# Editing a nanobody against a phage tail protein

The starting design is a 122-residue nanobody set against a phage tail protein from Enterobacteriaceae, or possibly one domain of that protein. All structures and outcomes here are computed predictions, and none has been measured.

Target sequence: MAWGIQTWDANGNANNYGINPVNVVGTFRLNKNQITGDYKFTVPLGCKLDVMPVSLNFAFDTTARRRFVISGGTVSVKDGAGYYGVDADQASEVFCLVIAVRV

Starting nanobody: QVQLVESGGGSAQPGGSLRLSCAVSGSSLKIYNMGWFRQAPGKQRELVARIDVKSGTTNYADSVKGRFTISRDNGWNTVYLQSNSLKPEDSAVYYCNVLLLLPGSLYARDYWGQGTQVTVSS

Folding the sequences together gives this model.
Amino acid sequence: MAWGIQTWDANGNANNYGINPVNVVGTFRLNKNQITGDYKFTVPLGCKLDVMPVSLNFAFDTTARRRFVISGGTVSVKDGAGYYGVDADQASEVFCLVIAVRV
Amino acid sequence: QVQLVESGGGSAQPGGSLRLSCAVSGSSLKIYNMGWFRQAPGKQRELVARIDVKSGTTNYADSVKGRFTISRDNGWNTVYLQSNSLKPEDSAVYYCNVLLLLPGSLYARDYWGQGTQVTVSS
């Protein structure tokens, strides 16, 4: 099931160019230094999950690192020590959106 | 969009010194931390030194305390690692690391240089 927003200009023409609807299936928050957690969500038919973190503050004084591991409907937070580059980041305070992506 | 260019690596004898530099370039970057990590063959990449932009607070790995000094230029465009009293154990690829927020992004992320080899003879 997909959800979206349609917008129009003053002339009634559709104007949400380049905006693709995303299906947000849930959210969760992570505290600074948090490197554990399992968060379960319903996976829509024909989809897989992805996670989109959003920084809640910019006080980056931690050396702890975290990574996300997604298996089925579970988004797991794990220790990111030893994972550098795209797989893990500083364990900052974040708000996470969980989205469904068609496979 | 973000470039990190390391320099200053090379060979040294035990007890010697090297100075590493990392130049950071890009438009409208908001930088939060700058630092150095290193990775020896077969080992995990480890923090060597980090400096917080807001507070100026530094953190060092225990293995380098008293021997290595992190510093930066006044504009936070370049971060340095002065590496003194070098030991064979310090041999590794040294990576510049910057935590920053790109214009228009909601999530601050780490960016990494390509690495520069430091080799201390045994």

Residues are numbered sequentially along each chain, without an antibody numbering scheme. The binder's CDR3 loop runs beside the target strand from P53 to S55 and also reaches the target's R65 and D89. CDR1 and CDR2 meet the target loop carrying F58, F60 and T62, while the binder's framework residues F37, R45 and W112 gather around the target's Y84.

## 1. D to E at position 110

The binder's D110, in CDR3, forms a salt bridge with the target's R65 and lies near the like-charged target residue D89. What does a longer acid do here?

The predicted effect is strongly negative, and the starting design remains the running best. The mutant cannot be placed on the target with confidence. Since the charge is unchanged, the extra length may misalign the salt bridge or push the acid toward D89.

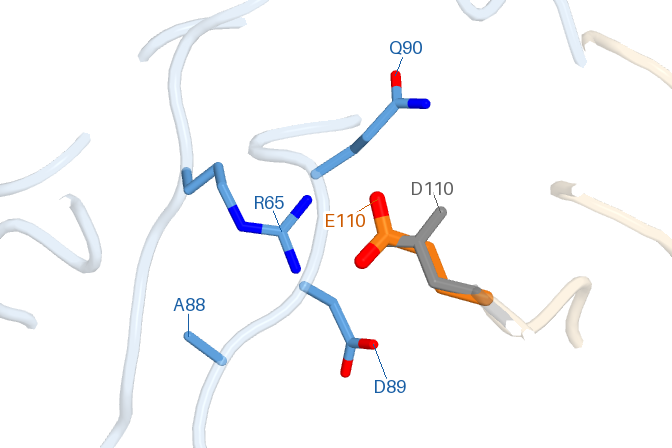
D to E at position 110, laid onto the earlier pose, with the old side chain gray, the new one orange and target residues including R65 and D89 blue. Each close-up shows one of several predicted models, with close polar atoms joined by dashes; only those that persist from model to model count as bonds in the text.

## 2. Y to K at position 107

In CDR3, Y107 rests against the target's P53, D89 and V94 and hydrogen bonds to D89. How does lysine compare?

This mutant is expected to be a weaker binder. K107 still touches P53 and V94 and forms a salt bridge with D89, while the binder's L47 gains contact with the target's T63. The new charge pair probably cannot repay the loss of the ring's broad, rigid surface.

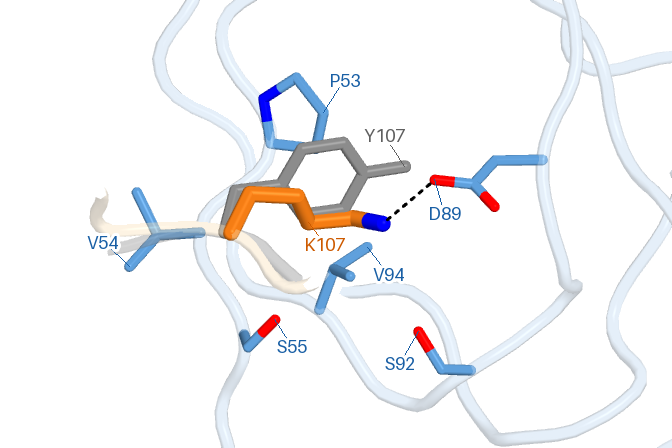
Y to K at position 107, with the target's P53, D89 and V94.

## 3. D to N at position 110

What happens when the binder's D110, the partner of the target's R65, becomes a neutral amide of similar size?

The modelled interface deteriorates sharply, and no reliable pose emerges. Asparagine should ease any repulsion from the target's D89, but it gives up the salt bridge, which appears to matter more.

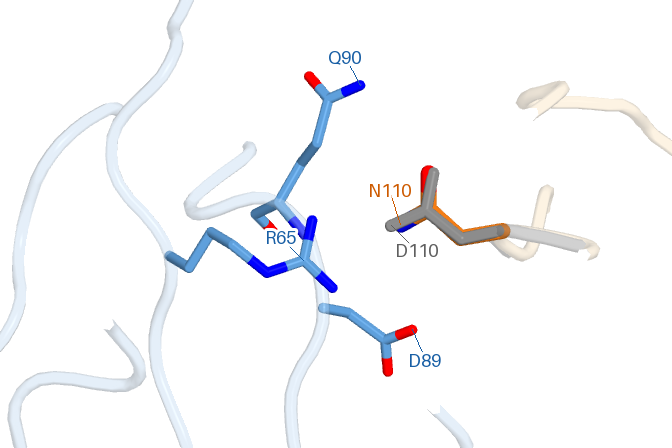
D to N at position 110, overlaid on the earlier pose beside the target's R65, D89 and Q90.

## 4. R to S at position 109

The CDR3 residue R109 makes a salt bridge with the target's D89. How does a small, polar serine fare in its place?

It comes out far behind in the prediction, with no dependable placement on the target. Serine has neither the charge nor the reach of arginine, so the lost pairing with D89 is the likely cause.

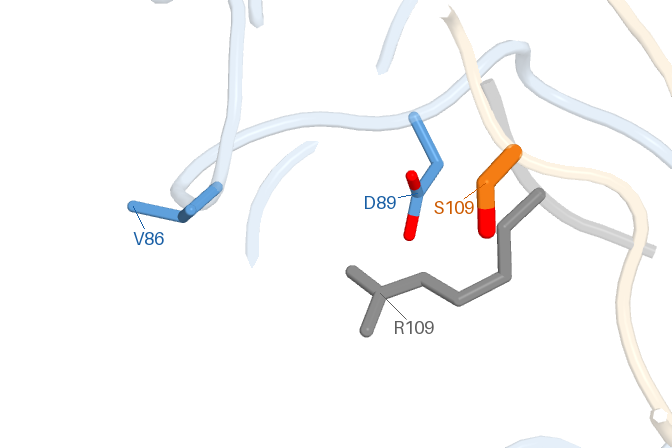
R to S at position 109, near the target's V86 and D89.

## 5. D to K at position 110

The binder's D110 has both the positive R65 and the negative D89 of the target nearby. What follows from reversing its charge?

The edit is predicted to destabilize the complex severely, and the binder's position becomes uncertain. Lysine could in principle pair with D89, but it probably meets repulsion from R65. Together with the glutamate and asparagine results, this suggests that the site needs both a negative charge and a short side chain.

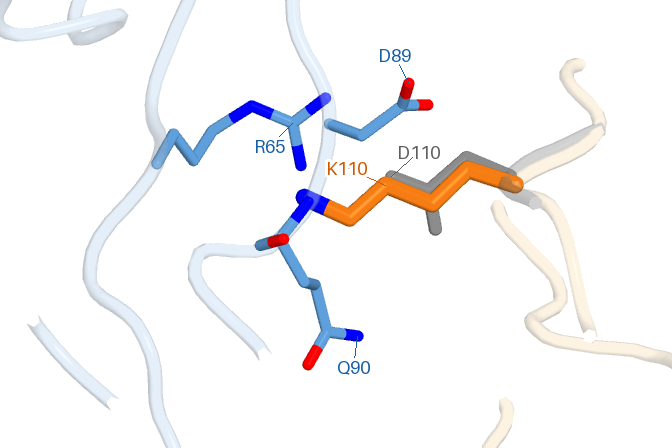
D to K at position 110, superimposed on the earlier pose with the target's R65, D89 and Q90.

## 6. A to L at position 108

A108, in CDR3, hydrogen bonds through its backbone to the target's S55 and touches the target's F60. What does a larger hydrophobic side chain do?

The modelled interface improves, and this mutant becomes the running best, so L108 is carried forward. The backbone bond to S55 stays, and the side chain now lies against the target's F58. Elsewhere, the binder's N33 loses its hydrogen bond to the F60 backbone, and the binder's R45 loses its backbone bond to the target's Y84. Leucine plausibly buries enough aromatic surface to outweigh those losses.

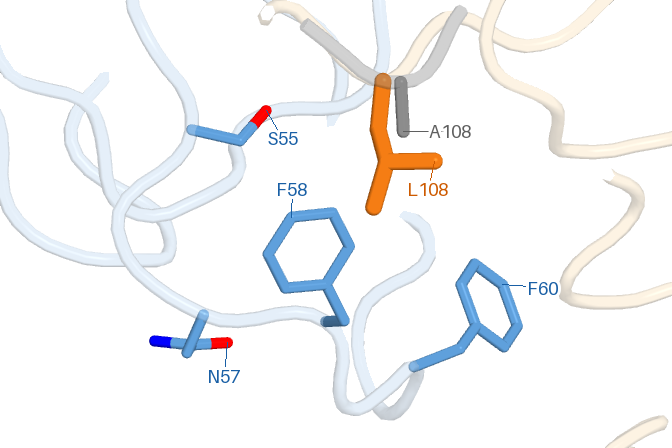
A to L at position 108, with the target's S55, F58 and F60.

## 7. R to G at position 109

In the running best, R109 pairs with the target's D89 and also hydrogen bonds to the backbone of the target's V86. What if glycine takes its place?

The predicted effect is negative and large, leaving no trustworthy pose. Glycine may loosen CDR3, but serine also fares very poorly here, so the simpler explanation is the missing arginine side chain.

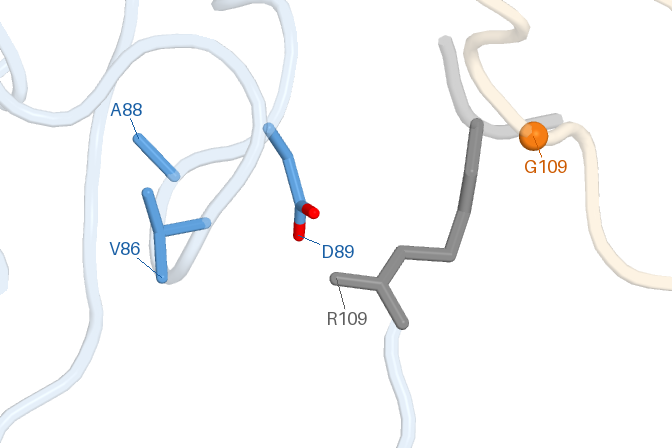
R to G at position 109, beside the target's V86, A88 and D89.

## 8. L to H at position 108

The binder's L108 leans on the target's F58 while its backbone bonds to the target's S55. How does histidine suit this spot?

The mutant is expected to be a much weaker binder. Yet H108 keeps both interactions, presses against S55 and adds a hydrogen bond to it, so the contacts do not explain the drop. One possibility is that burying a polar ring costs more than the new bond returns.

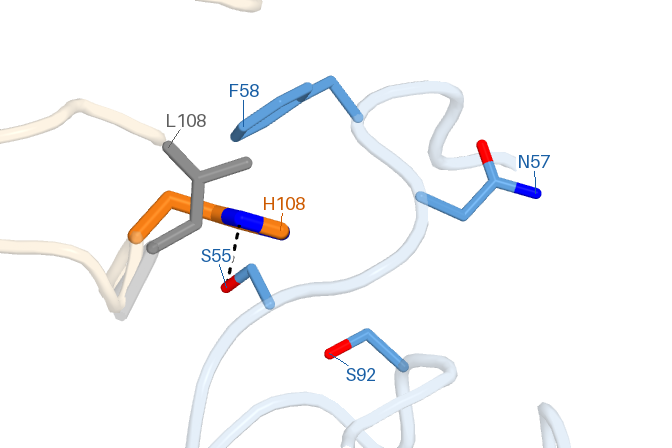
L to H at position 108, with the target's S55, N57 and F58.

## 9. N to S at position 97

At the base of CDR3, N97 only grazes the target's Q90. What difference does serine make?

The prediction is essentially unchanged, and the running best keeps N97. S97 makes no consistent contact with the target, which suggests that neither side chain contributes much to the interface.

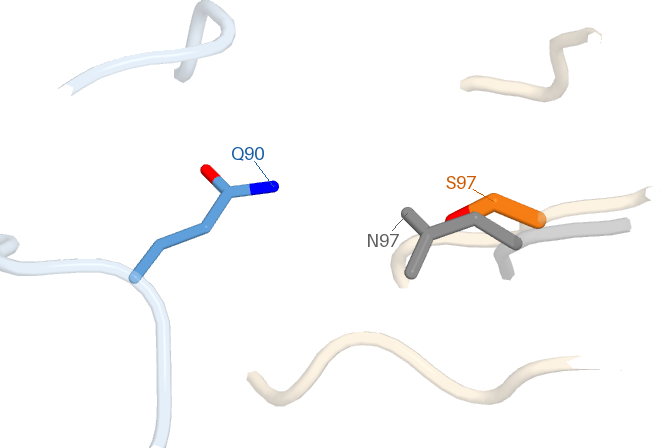
N to S at position 97, near the target's Q90.

## 10. L to N at position 106

The CDR3 residue L106 sits against the target's V54 and bonds backbone to backbone with the target's S55. What comes of a polar side chain of similar size?

The modelled interface deteriorates greatly. The backbone bond survives, but the V54 contact disappears, as does the bond from the binder's R109 to the backbone of the target's V86. Pairing with this strand seems to need hydrophobic support from the side chain.

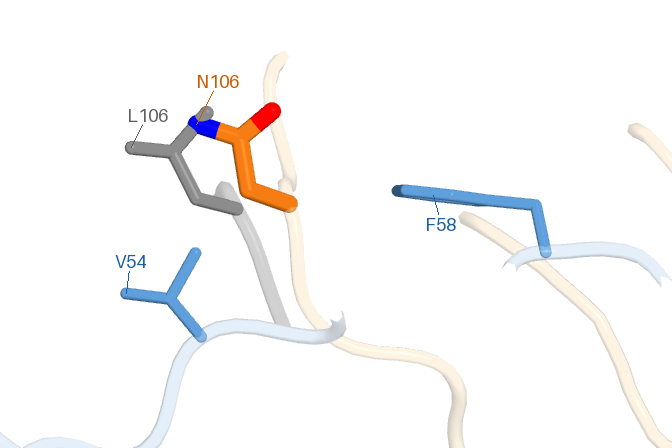
L to N at position 106, with the target's V54 and F58.

## 11. Y to I at position 107

The binder's Y107 spans the target's P53 and V94 while touching and hydrogen bonding to the target's D89. How does a branched, nonpolar isoleucine do?

It falls far behind in the prediction and finds no convincing pose. Isoleucine offers neither a ring nor a polar group for D89. Lysine, which still reaches D89, costs less, so both features of tyrosine probably count.

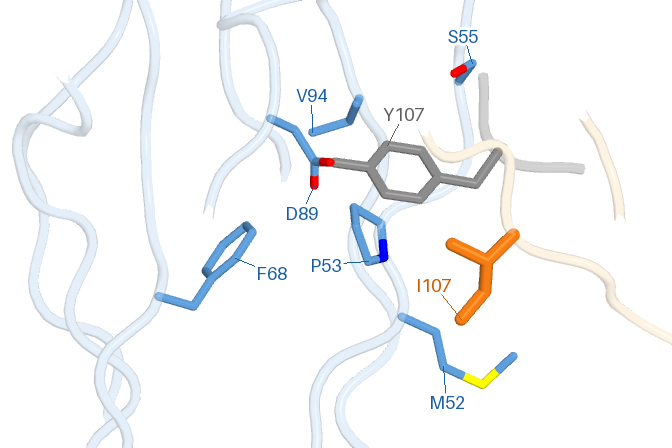
Y to I at position 107, among the target's P53, S55, D89 and V94.

## 12. L to N at position 99

L99, in CDR3, lies against the target's F60. What is the effect of an amide here?

The edit is predicted to destabilize the complex. N99 still touches F60, while the binder's D110 gains a backbone hydrogen bond to the target's D89 and loses contact with the target's Q90. A polar amide is likely a poorer partner than leucine for the phenyl ring.

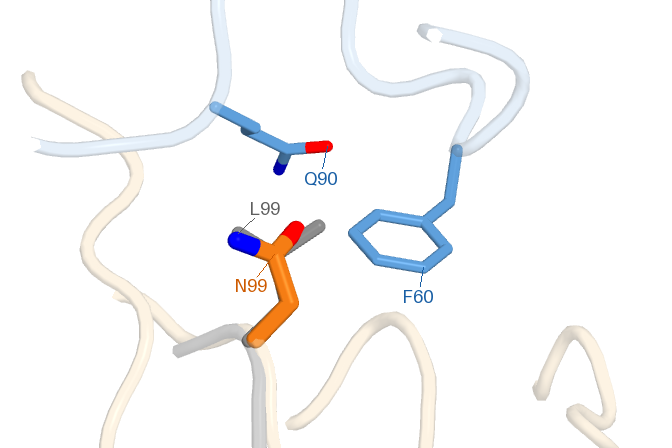
L to N at position 99, with the target's F60 and Q90.

## 13. N to G at position 33

In the running best, the CDR1 residue N33 only brushes the target's F60. What happens when its side chain is removed?

The mutant comes out ahead in the prediction and becomes the running best, carrying G33 along with L108. G33 itself still has little contact with F60, but other binder residues engage: D52 hydrogen bonds to the F60 backbone, R50 meets the target's D61, and L99 reaches the target's Q90 as D110 loses its contact there. Removing the side chain may give the target loop room to settle against CDR2.

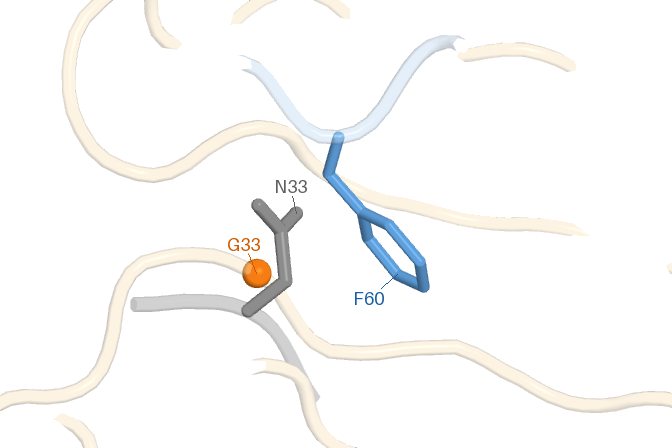
N to G at position 33, beside the target's F60.

## 14. D to N at position 52

D52, in CDR2, now hydrogen bonds to the backbone of the target's F60. How does its neutral counterpart compare?

The predicted effect is negative. N52 touches F60 but does not make the hydrogen bond, perhaps because a carboxylate accepts a bond from a backbone NH more strongly than an amide does.

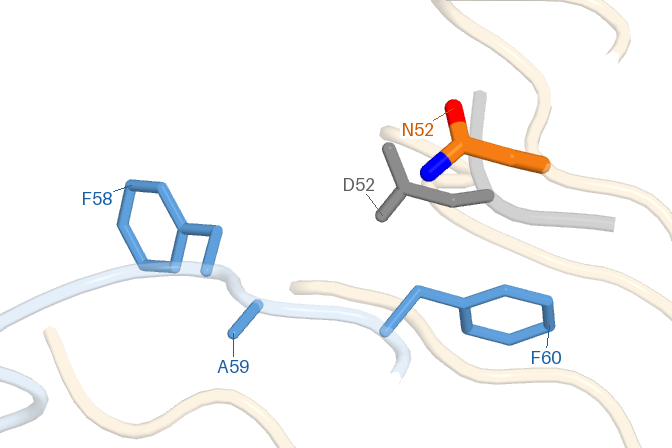
D to N at position 52, with the target's F58, A59 and F60.

## 15. R to G at position 50

The CDR2 residue R50 hydrogen bonds to the target backbone at F60 and T62 and lies along the target's F60 and D61. What does glycine do here?

This mutant is expected to bind more weakly. G50 hardly reaches F60 and the hydrogen bonds are gone, although the binder's L47 picks up the target's T63. That contact apparently cannot replace arginine's hold on the loop.

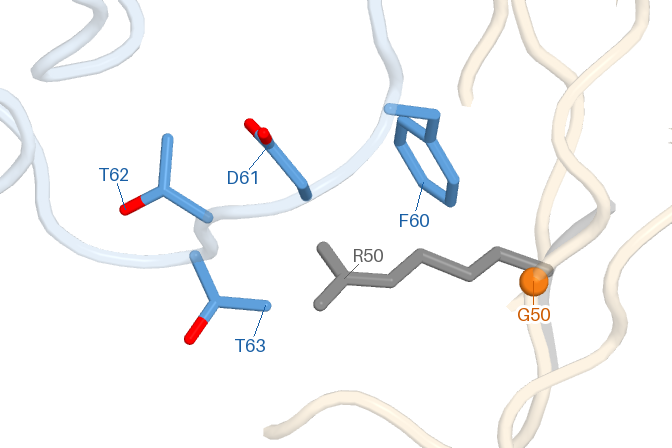
R to G at position 50, facing the target loop from F60 to T63.

## 16. R to W at position 50

What if a bulky tryptophan replaces the binder's R50 along the target's F60, D61 and T62?

The modelled interface deteriorates. W50 touches F60 without arginine's hydrogen bonds, and the binder's F37 and L47 gain contacts with the target's T63 and F60, respectively. The binder's D52 and R109 lose their bonds to the target backbone, and its W112 loses contact with the target's R65. The ring may shift the binder, trading polar contacts for less useful packing.

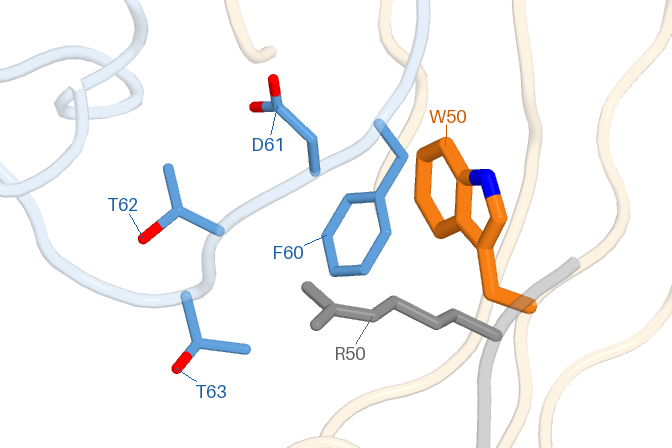
R to W at position 50, with the target's F60, D61, T62 and T63.

## 17. R to P at position 50

The binder's R50 uses a long, flexible side chain to reach the target backbone at F60 and T62. How does a compact, rigid proline fare?

It comes out behind in the prediction. P50 keeps only a contact with F60. Proline cannot donate hydrogen bonds, which probably accounts for much of the loss.

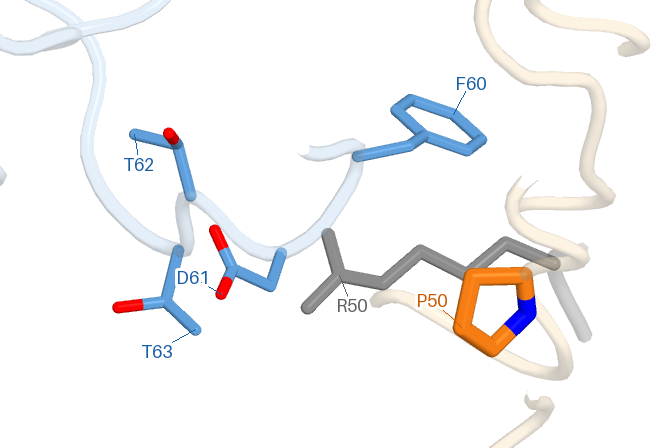
R to P at position 50, next to target residues F60 through T63.

## 18. R to I at position 50

Besides bonding to the target backbone, the binder's R50 rests on the target's F60 and D61. What does a purely hydrophobic isoleucine do there?

The edit is predicted to destabilize the complex, so the running best keeps R50. I50 touches F60, and the binder's L47 meets the target's T63. Every replacement tried at this position loses arginine's bonds to the target backbone, making them the likeliest source of its advantage.

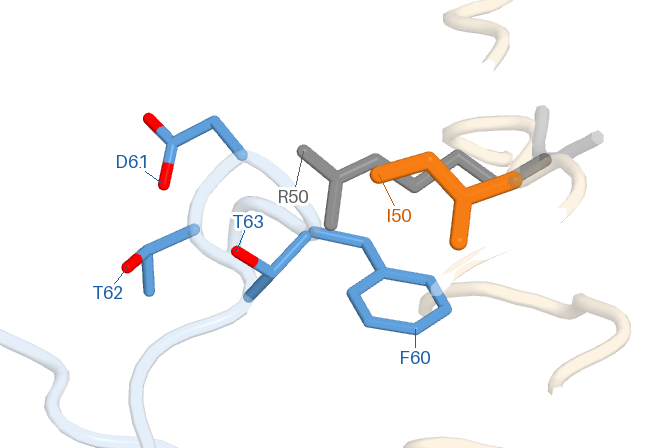
R to I at position 50, alongside the target's F60, D61, T62 and T63.

## The overall best design

The overall best combines A to L at position 108 with N to G at position 33. It comes out far ahead of the starting design in the prediction, and its interface is modelled with confidence.

Final nanobody: QVQLVESGGGSAQPGGSLRLSCAVSGSSLKIYGMGWFRQAPGKQRELVARIDVKSGTTNYADSVKGRFTISRDNGWNTVYLQSNSLKPEDSAVYYCNVLLLLPGSLYLRDYWGQGTQVTVSS

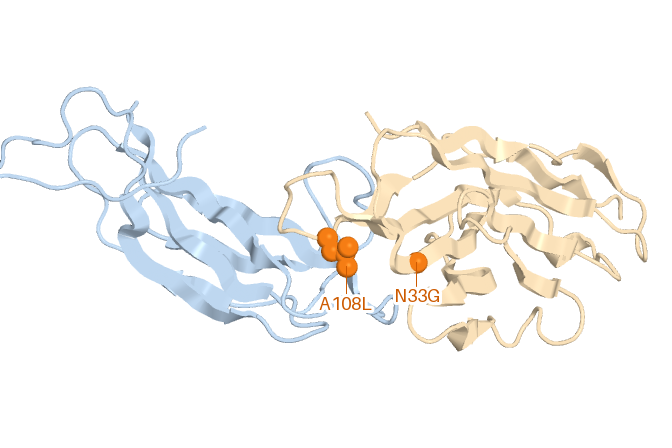
The whole final complex, with the target pale blue, the binder pale orange and the edits at positions 33 and 108 marked by orange spheres.

## What does this target want from a binder?

The predictions favor a CDR3 that combines hydrophobic packing with precisely placed charges. On the binder, that means leucine at 106, 108 and 99 against the target's V54, F58 and F60, respectively, and tyrosine at 107 to cover the target's P53 and V94 while bonding to its D89. A long, positive arginine at binder position 109 also pairs with D89, and a short, negative aspartate at 110 pairs with the target's R65.

Along the target loop from F60 to T62, the predictions favor side chains that hydrogen bond to the backbone, namely the binder's R50 and D52, with glycine at 33 apparently making room. Binder position 97 accepts either asparagine or serine, and the framework contacts around the target's Y84 are untested.

The modelled results argue against polar replacements for the interface leucines, against giving up the tyrosine at 107 or the arginine at 109, and against changing the length or charge at 110. They also disfavor trading the hydrogen bonds at binder positions 50 and 52 for packing alone.